A tyrosine is the landmark of this site. It sits on a helix of the target, a YafO family toxin from a type II toxin-antitoxin system of Burkholderiales, and offers an aromatic ring for packing and a hydroxyl for hydrogen bonding.

Target sequence: MDEQTLVQQFRDWKALAAVGKEHFAFGRDAAGLGNRHLRHVHMVPLFTPAAEQRWTQAWKRRGTRTSDRYLFYADGTPAFGYLLITLINDPGAHQVWQPQYRDFVEMIECIADNFHHHGKTPD

Starting minibinder, 91 residues: MKKPKITFSAKNGNSTFRFEFDDDDDPEEVISRFFREAARFARVAREEGGTLSKAFFKKVSELFPELYRRYGPEGLLSGFIFIFIAVPDDD

Predicted structure:
Amino acid sequence: MDEQTLVQQFRDWKALAAVGKEHFAFGRDAAGLGNRHLRHVHMVPLFTPAAEQRWTQAWKRRGTRTSDRYLFYADGTPAFGYLLITLINDPGAHQVWQPQYRDFVEMIECIADNFHHHGKTPD
Amino acid sequence: MKKPKITFSAKNGNSTFRFEFDDDDDPEEVISRFFREAARFARVAREEGGTLSKAFFKKVSELFPELYRRYGPEGLLSGFIFIFIAVPDDD
């Protein structure tokens, strides 16, 4: 997926969410480990056709869509909008919460905090 | 007879982050130690008025597909794509 398409889908998603509507490309959206400025959202899985099919079926059932492919982003609202940080490909994104990745998560939490408070991004 | 070491190196301004591990080390311990040392390096960069750079994160994203191929998939991420794209909220 190219960056322009991802950005447009993300903008569309947030516009729909503001009026209580869902977007096909984005599923479960949650805060990280207690940091309110770092969030992650599940995305359409790409690893197997079967995973993609399950996502589509959950969409048709109006169910919560989950996957093993995460987009981490910072909530810089109201001052700075959003910062897309990293996409963790499926399979295995859920393992980011295991202890060996704690310092990685803390690093991207700091990035999200700097963006929220100062509008800063990595150089 | 020495065991081969795998090295990772990334520049951030005038500093260089260096990390090495043995091919037969436990992957989870390698990952934990890597990010602990990267966090220390990031703290030093902040004390000098900077942050970790996009170039550093690009190097990190190159490491993980290699680890996944060698040791995967238990406890490993298949890959990162660092983006760092601001999306204005002006709609």

That tyrosine is the target's Tyr101. The binder's first helix and a loop meet it, while the binder's third and fourth strands pair with the target's backbone between Tyr82 and Asn89. All structures and binding outcomes here are computed, not measured. Each step mutates the best design so far, called the reference, and is compared with it.

## Step 1: K54L, F64K, A86S

Which binds more strongly, the reference or the variant with K54L, F64K and A86S?

Prediction: The reference, by a wide margin. In the binder's second helix, Lys54 rests against target Pro122 and Asp123, and Phe64 grazes target Tyr101. Binder Ala86, in the fourth strand, lies near target Tyr82, Leu83 and Phe115. The variant cannot be placed reliably on the target, so its contacts are unknown and no single mutation can be blamed.

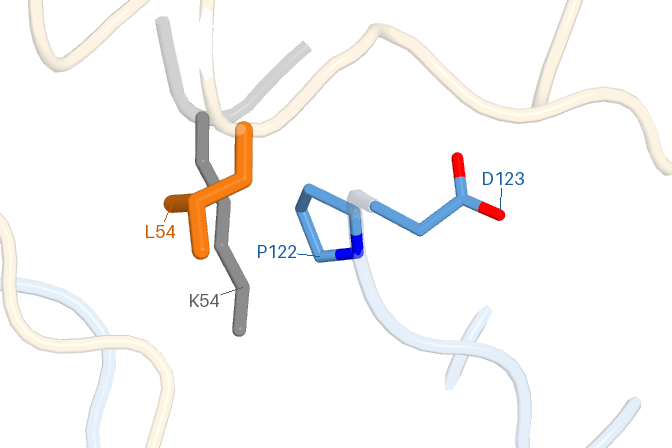
K54L beside target Pro122 and Asp123, with the old side chain gray, the new one orange and the target's residues blue. These views use one predicted model apiece and draw its polar contacts as dashes; a bond that most other predictions lack is treated as absent in the text.

## Step 2: I31K, A38K, D91Q

Should I worry about what I31K, A38K and D91Q do to binding?

Prediction: Yes, it should weaken greatly. In the binder's first helix, Ile31 packs against target Gln100 and Tyr101, and Ala38 against target Met107. The binder's Asp91 forms a salt bridge from the tail to target Arg11. No trustworthy complex emerges, perhaps because charged lysines suit those packing sites poorly, though the mutations cannot be separated.

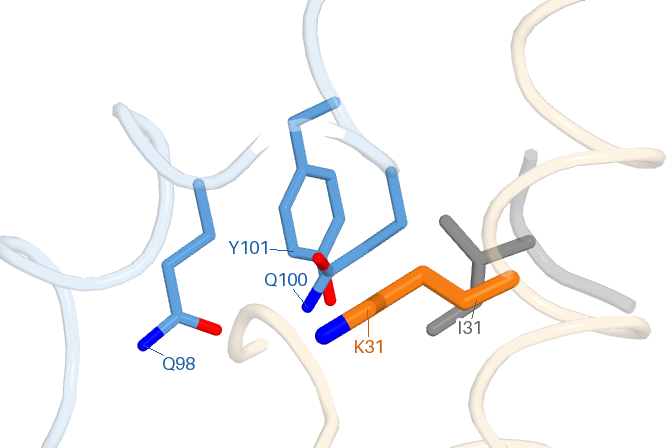
I31K near target Gln98, Gln100 and Tyr101, with the variant laid onto the earlier design's pose.

## Step 3: I31Q, F64H, D89S

Is complex formation favoured or disfavoured by I31Q, F64H and D89S?

Prediction: Strongly disfavoured. Binder Ile31 and Phe64, both near target Tyr101, become more polar, and binder Asp89 loses its charge beside target Thr77 and Gly81. The variant's position is again uncertain. Polar replacements at binder positions 31 and 64 may be costly, but each has come with other mutations.

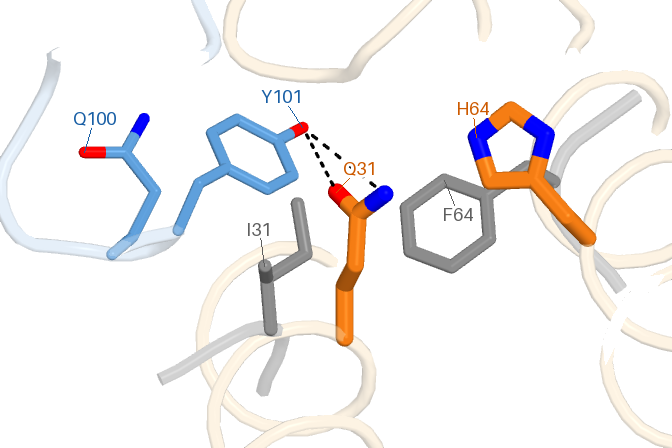
I31Q and F64H with target Gln100 and Tyr101.

## Step 4: P88L

What is the verdict on P88L?

Prediction: Detrimental. Binder Pro88 follows the fourth strand, and its backbone hydrogen bonds to target Arg11. Leucine loses that bond and only brushes target Arg11 and Phe80. Proline's ring restricts the backbone, so it probably holds the carbonyl where the arginine can reach it.

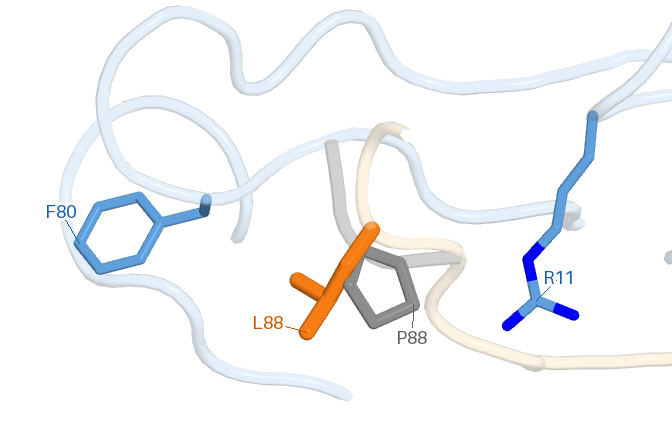
P88L beside target Arg11 and Phe80.

## Step 5: I81V, I83L, F84V

How does a variant with I81V, I83L and F84V rank against the reference?

Prediction: The reference binds much more strongly. All three binder positions lie along the paired backbone, and the pairing survives. Binder Val81 keeps its bonds to target Thr86 and Leu87, and binder Leu83 adds packing against target Leu84 and Thr86. However, binder Val84 retains only target Pro122 as a packing partner, where phenylalanine also reaches Ile85 and Ile111. That loss is a plausible cause, though it is not isolated here.

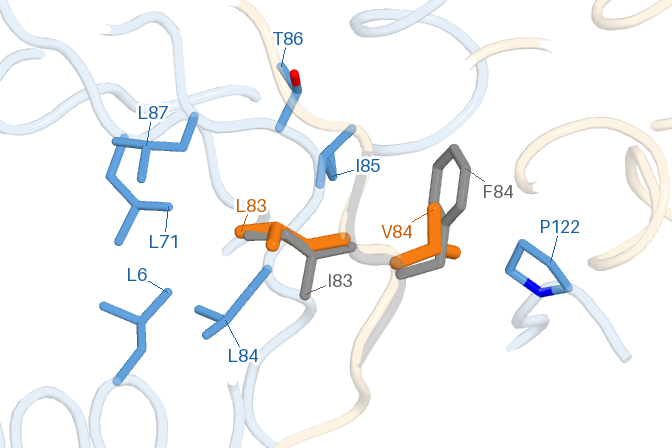
I83L and F84V among target residues including Leu84, Ile85, Thr86 and Pro122.

## Step 6: A39K

Is A39K a cause for concern?

Prediction: No, it should enhance binding. Binder Ala39, in the first helix, hardly reaches target Asp103 and Met107. Lysine packs against both and forms salt bridges with target Asp103 and Glu106, its long, positively tipped chain suiting this acidic patch. Binder Phe80 also gains contact with target Tyr101. These gains seem to outweigh the binder loop's lost hydrogen bonds to target Gln95 and Asp90. A39K is carried forward in the new reference.

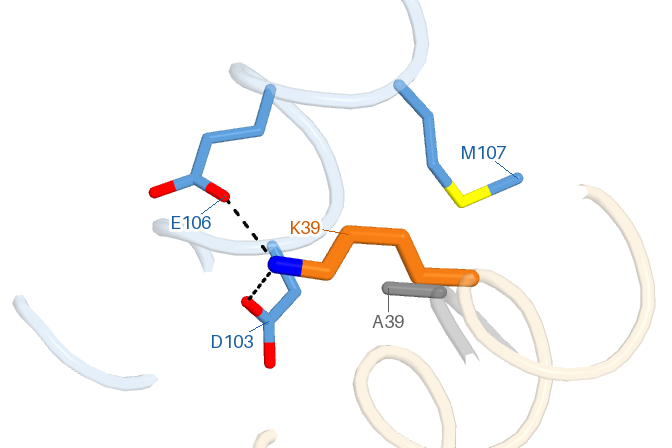
A39K with target Asp103, Glu106 and Met107.

## Step 7: R36K, L52P, G79N

Do R36K, L52P and G79N favour or disfavour the complex?

Prediction: They disfavour it strongly. In the binder's first helix, Lys36 loses the backbone hydrogen bond that Arg36 makes to target Asp103. In the binder's loops, Pro52 stays at the fringe of the interface, while Asn79 gains hydrogen bonds to target Asn89. Binder Ala38 loses its packing with target Met107, and binder Phe80 with target Tyr101. Adding proline and removing glycine both restrict a backbone, so loop strain may contribute.

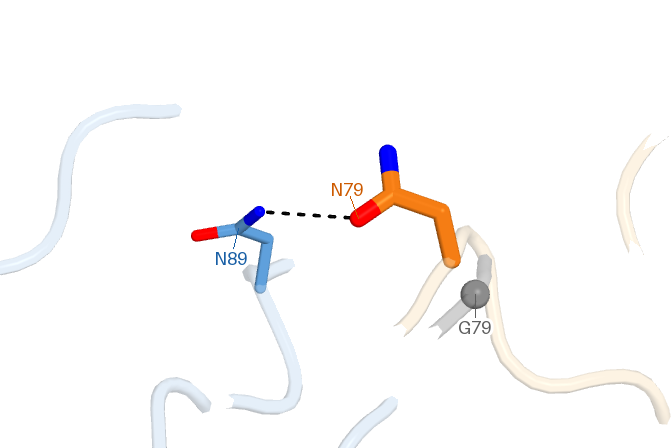
G79N beside target Asn89.

## Step 8: A86D

How does A86D fare?

Prediction: It is highly detrimental. Binder Ala86 lies close to target Tyr82 and Leu83, whereas aspartate only grazes target Arg11, without a salt bridge. The neighbouring binder Val87 also loses its packing against target Phe10. A charge probably fits badly in these largely nonpolar surroundings, and aspartate is a poor strand former.

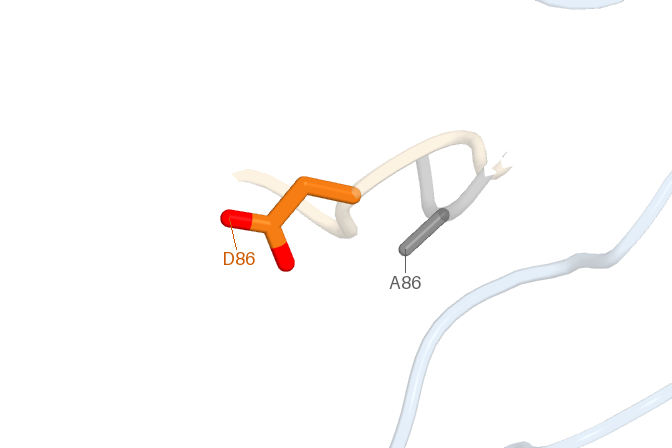
A86D, with the old binder laid onto the new pose and no target residue close enough to be drawn.

## Step 9: D91N

Which is the stronger binder, the D91N variant or the reference?

Prediction: Neither; they look about equivalent. In the present reference, binder Asp91 has no lasting contact with the target, despite its salt bridge in the starting design. Asparagine merely skims target Ala18, so removing the charge appears to cost little. The reference keeps aspartate.

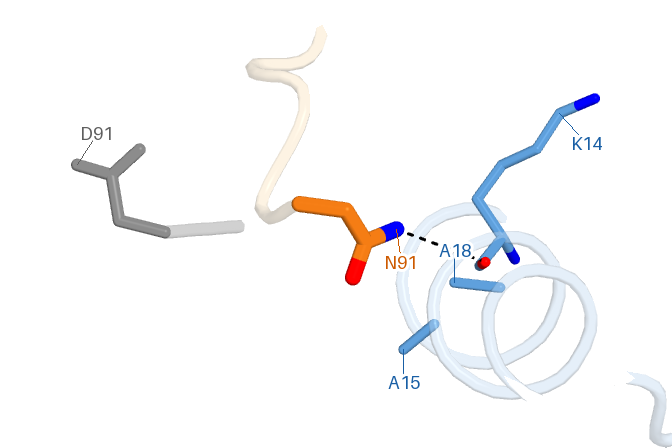
D91N near target Lys14, Ala15 and Ala18, with the old binder laid onto the new pose.

## Step 10: F84A

Should I be uneasy about F84A?

Prediction: Yes, binding is expected to worsen sharply. Binder Phe84, in the fourth strand, packs against target Ile85, Ile111 and Pro122. Alanine keeps the backbone pairing and the contact with Pro122 but loses both isoleucines, as valine does in step 5. This lone mutation suggests that the hydrophobic patch needs a large side chain to fill it.

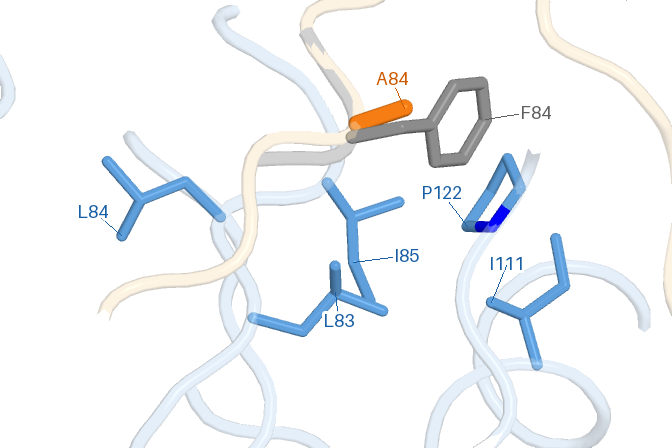
F84A among target Leu83, Leu84, Ile85, Ile111 and Pro122.

## Step 11: I81Y

Is complex formation helped or hindered by I81Y?

Prediction: Hindered. Tyrosine preserves binder Ile81's backbone bonds to target Thr86 and Leu87, and still packs against Leu87. The contacts do not explain the decline. One possibility is that the β-branched isoleucine supports the binder's third strand better.

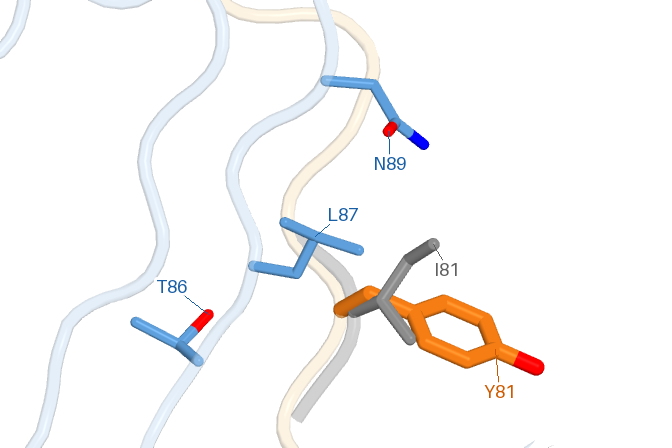
I81Y with target Thr86, Leu87 and Asn89.

## Step 12: R36K, L52M, P88E

What is the verdict on R36K, L52M and P88E together?

Prediction: Detrimental. Binder Met52 packs against target Met107, which leucine only skims. However, binder Lys36 again loses the backbone bond to target Asp103, and binder Glu88 loses the one to target Arg11 without forming a salt bridge. This agrees with step 4, where replacing the proline breaks the same bond, though the blame here may be shared.

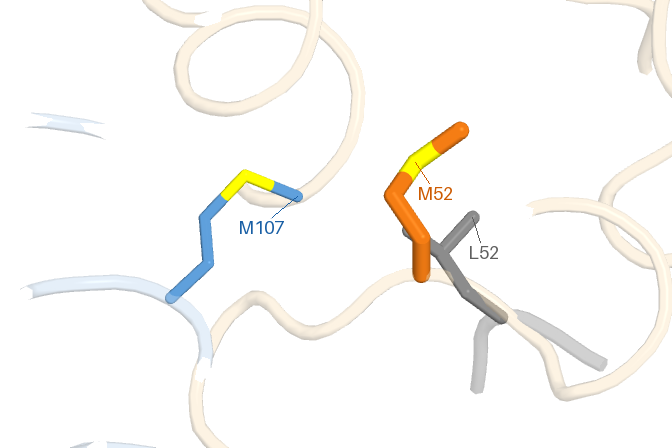
L52M beside target Met107.

## Step 13: F35V, F82I, I85Y

Where do F35V, F82I and I85Y leave the design relative to the reference?

Prediction: The reference binds far more strongly. Binder Phe35 packs against target Tyr101, Asp103 and Phe104, binder Phe82 against target Thr86 and Phe104, and binder Ile85 against target Glu3 and Val7. The variant has no dependable binding arrangement. Removing both rings around target Phe104 could leave a gap, and the tyrosine could crowd its site, but neither idea is tested alone.

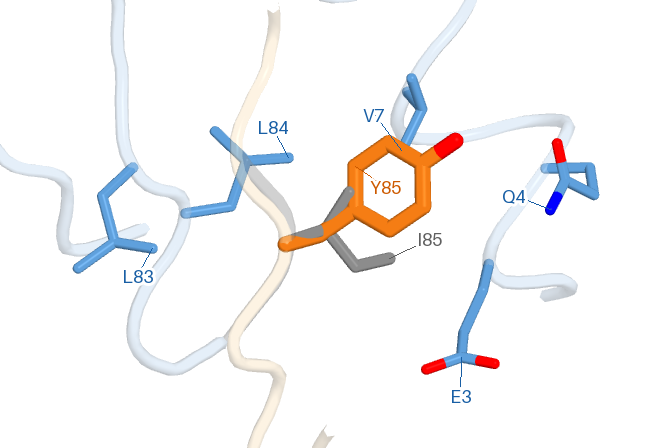
I85Y near target Glu3, Gln4, Val7, Leu83 and Leu84.

## Step 14: S53Q, L77F, F82Q

Need I worry about S53Q, L77F and F82Q?

Prediction: Yes, binding should be much weaker. Binder Leu77 nestles against target Ile88, Val96 and Tyr101, with a backbone bond to Tyr101. Phenylalanine makes no stable contact there, perhaps because a rigid ring does not fit. Binder Gln82 gives up the packing against target Thr86 and Phe104. Binder Gln53 reaches target Met107 from its loop, but binder Phe57 loses both Met107 and Ile111.

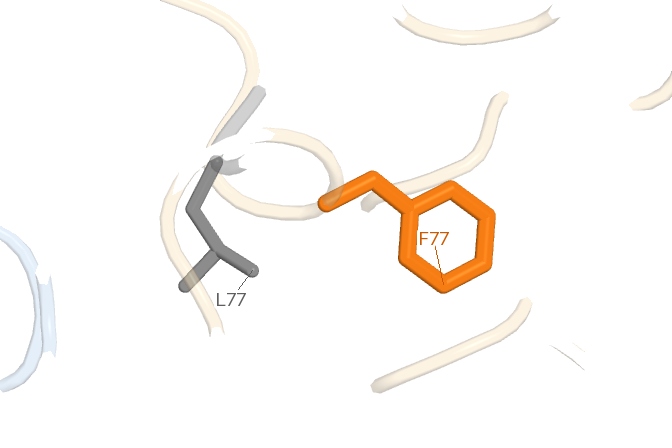
L77F, with the old binder laid onto the new pose and no target residue near enough to be drawn.

## Step 15: G50K, F82I, D91N

Is the complex favoured or disfavoured by G50K, F82I and D91N?

Prediction: Favoured. Binder loop position 50 makes no steady target contact as glycine or lysine. Binder Ile82 gives up phenylalanine's packing against target Thr86 and Phe104, while binder Asn91 hydrogen bonds to the backbone of target Lys14. Nearby, binder Gly79 pairs with target Asn89, binder Ile83 packs against target Ile85, and binder Val87 against target Val7.

The paired strands may settle more snugly, but no one mutation earns the credit: D91N alone looks neutral, and F82I also appears in step 13. All three are carried forward with A39K as the new reference.

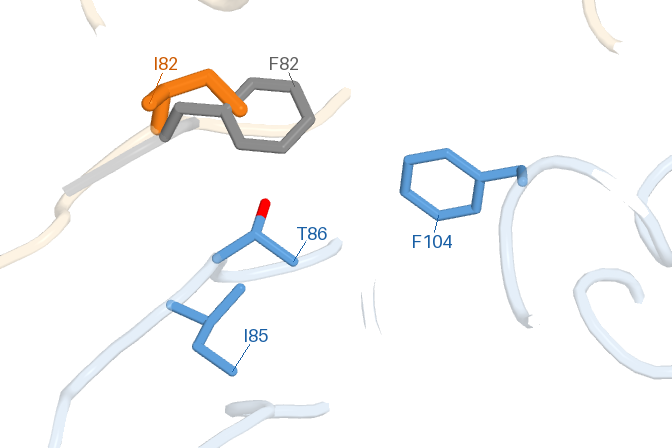
F82I with target Ile85, Thr86 and Phe104.

## Step 16: F80I

What is the assessment of F80I?

Prediction: Detrimental. Binder Phe80, in the third strand, spans target Ile88 and Phe104. Isoleucine keeps only Phe104, which suggests that this position needs the reach of the ring as well as its hydrophobicity.

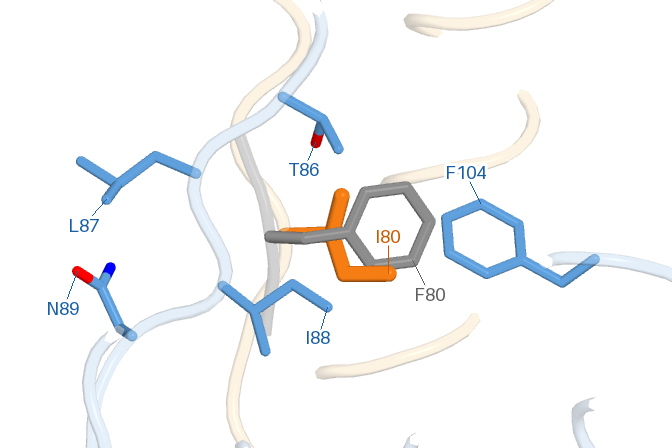
F80I among target Thr86, Leu87, Ile88, Asn89 and Phe104.

## Step 17: L52P, S78L, G79N

Which binds more strongly, the variant with L52P, S78L and G79N or the reference?

Prediction: The reference, by far. Binder Ser78 hydrogen bonds to the backbone of target Asn89, Asp90 and Pro91. Leucine has no hydroxyl for this and instead packs against target Ile88, Gly92, Gln95, Val96 and Tyr101. It seems to displace binder Leu77, which loses target Ile88 and Ala93. Binder Asn79 keeps its pairing with target Asn89, and binder Pro52 remains peripheral. L52P and G79N also occur in step 7, so S78L may not be the only cause.

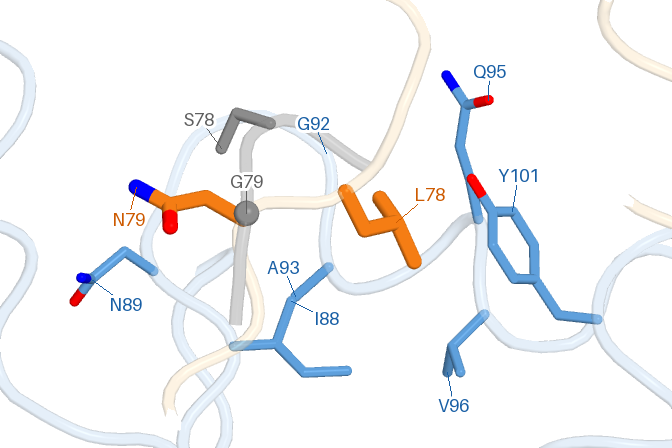
S78L and G79N among target residues including Ile88, Asn89, Gln95, Val96 and Tyr101.

## Step 18: F64Y

Is there reason to worry about F64Y?

Prediction: Yes, binding is expected to suffer badly. Binder Phe64 has no persistent target contact in this reference, yet adding a hydroxyl leaves no credible model of the complex. Interface contacts cannot explain this. The ring may support the binder's own hydrophobic core, which would also fit the results with lysine and histidine in steps 1 and 3.

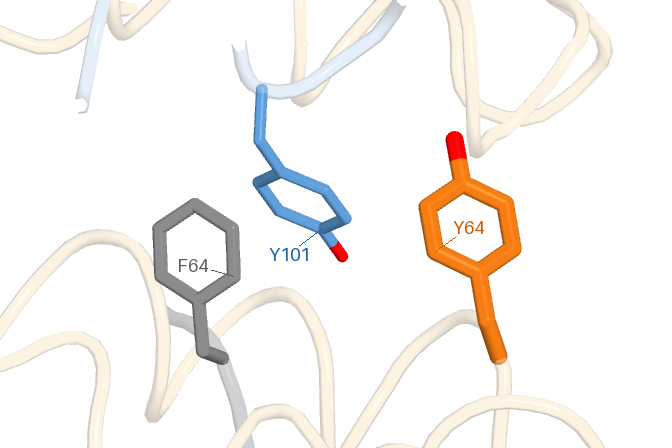
F64Y near target Tyr101, with the variant laid onto the earlier design's pose.

## Step 19: F84A

On the present reference, is complex formation favoured or disfavoured by F84A?

Prediction: Strongly disfavoured. As in step 10, binder Ala84 keeps its backbone pairing but loses target Ile85 and Ile111. Binder Ile83 now loses its packing against target Ile85 too. The large ring appears necessary in both backgrounds.

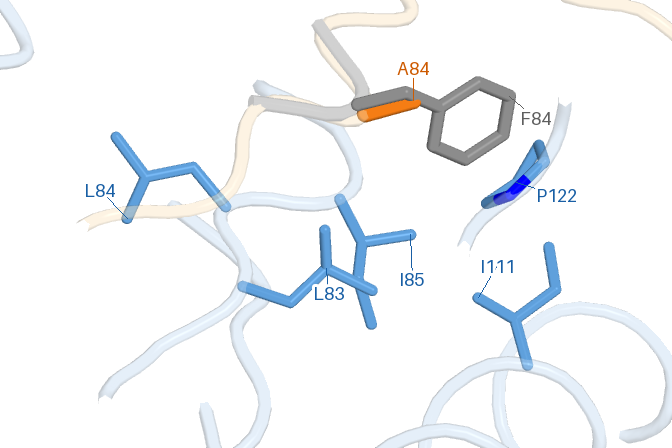
F84A with target Leu83, Leu84, Ile85, Ile111 and Pro122.

## What this target wants

The best design comes from step 15 and carries A39K, G50K, F82I and D91N. It is predicted to bind far better than the starting design, with a confidently modelled interface.

Final sequence: MKKPKITFSAKNGNSTFRFEFDDDDDPEEVISRFFREAKRFARVAREEGKTLSKAFFKKVSELFPELYRRYGPEGLLSGFIIIFIAVPDDN

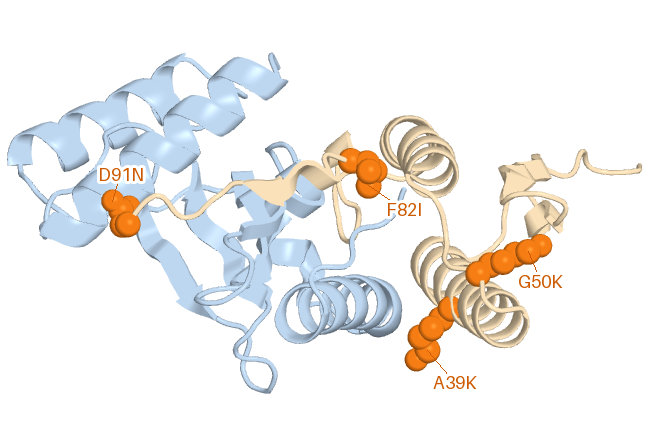
The whole final complex, with the target pale blue, the binder pale orange and side chains that differ from the start as orange spheres.

The predictions favour a binder that pairs with the target's backbone from Tyr82 to Asn89 and covers the hydrophobic surface alongside. Single mutations support binder Phe84 against target Ile85 and Ile111, and binder Phe80 across target Ile88 and Phe104. They also favour isoleucine over tyrosine at binder position 81, alanine over aspartate at 86, and proline at 88. The clearest gain is binder Lys39, facing target Asp103 and Glu106.

Combined mutations suggest, less firmly, keeping binder Ile31, Phe35 and Leu77 around target Tyr101, with binder Ser78 and Gly79 fitting the target's loop at Asn89. Binder positions 50, 82 and 91 accept lysine, isoleucine and asparagine together.

The predictions argue against shrinking the rings at binder positions 80 and 84, putting charge on nonpolar packing sites, and making binder Phe64 more polar, even though it lies outside the final interface.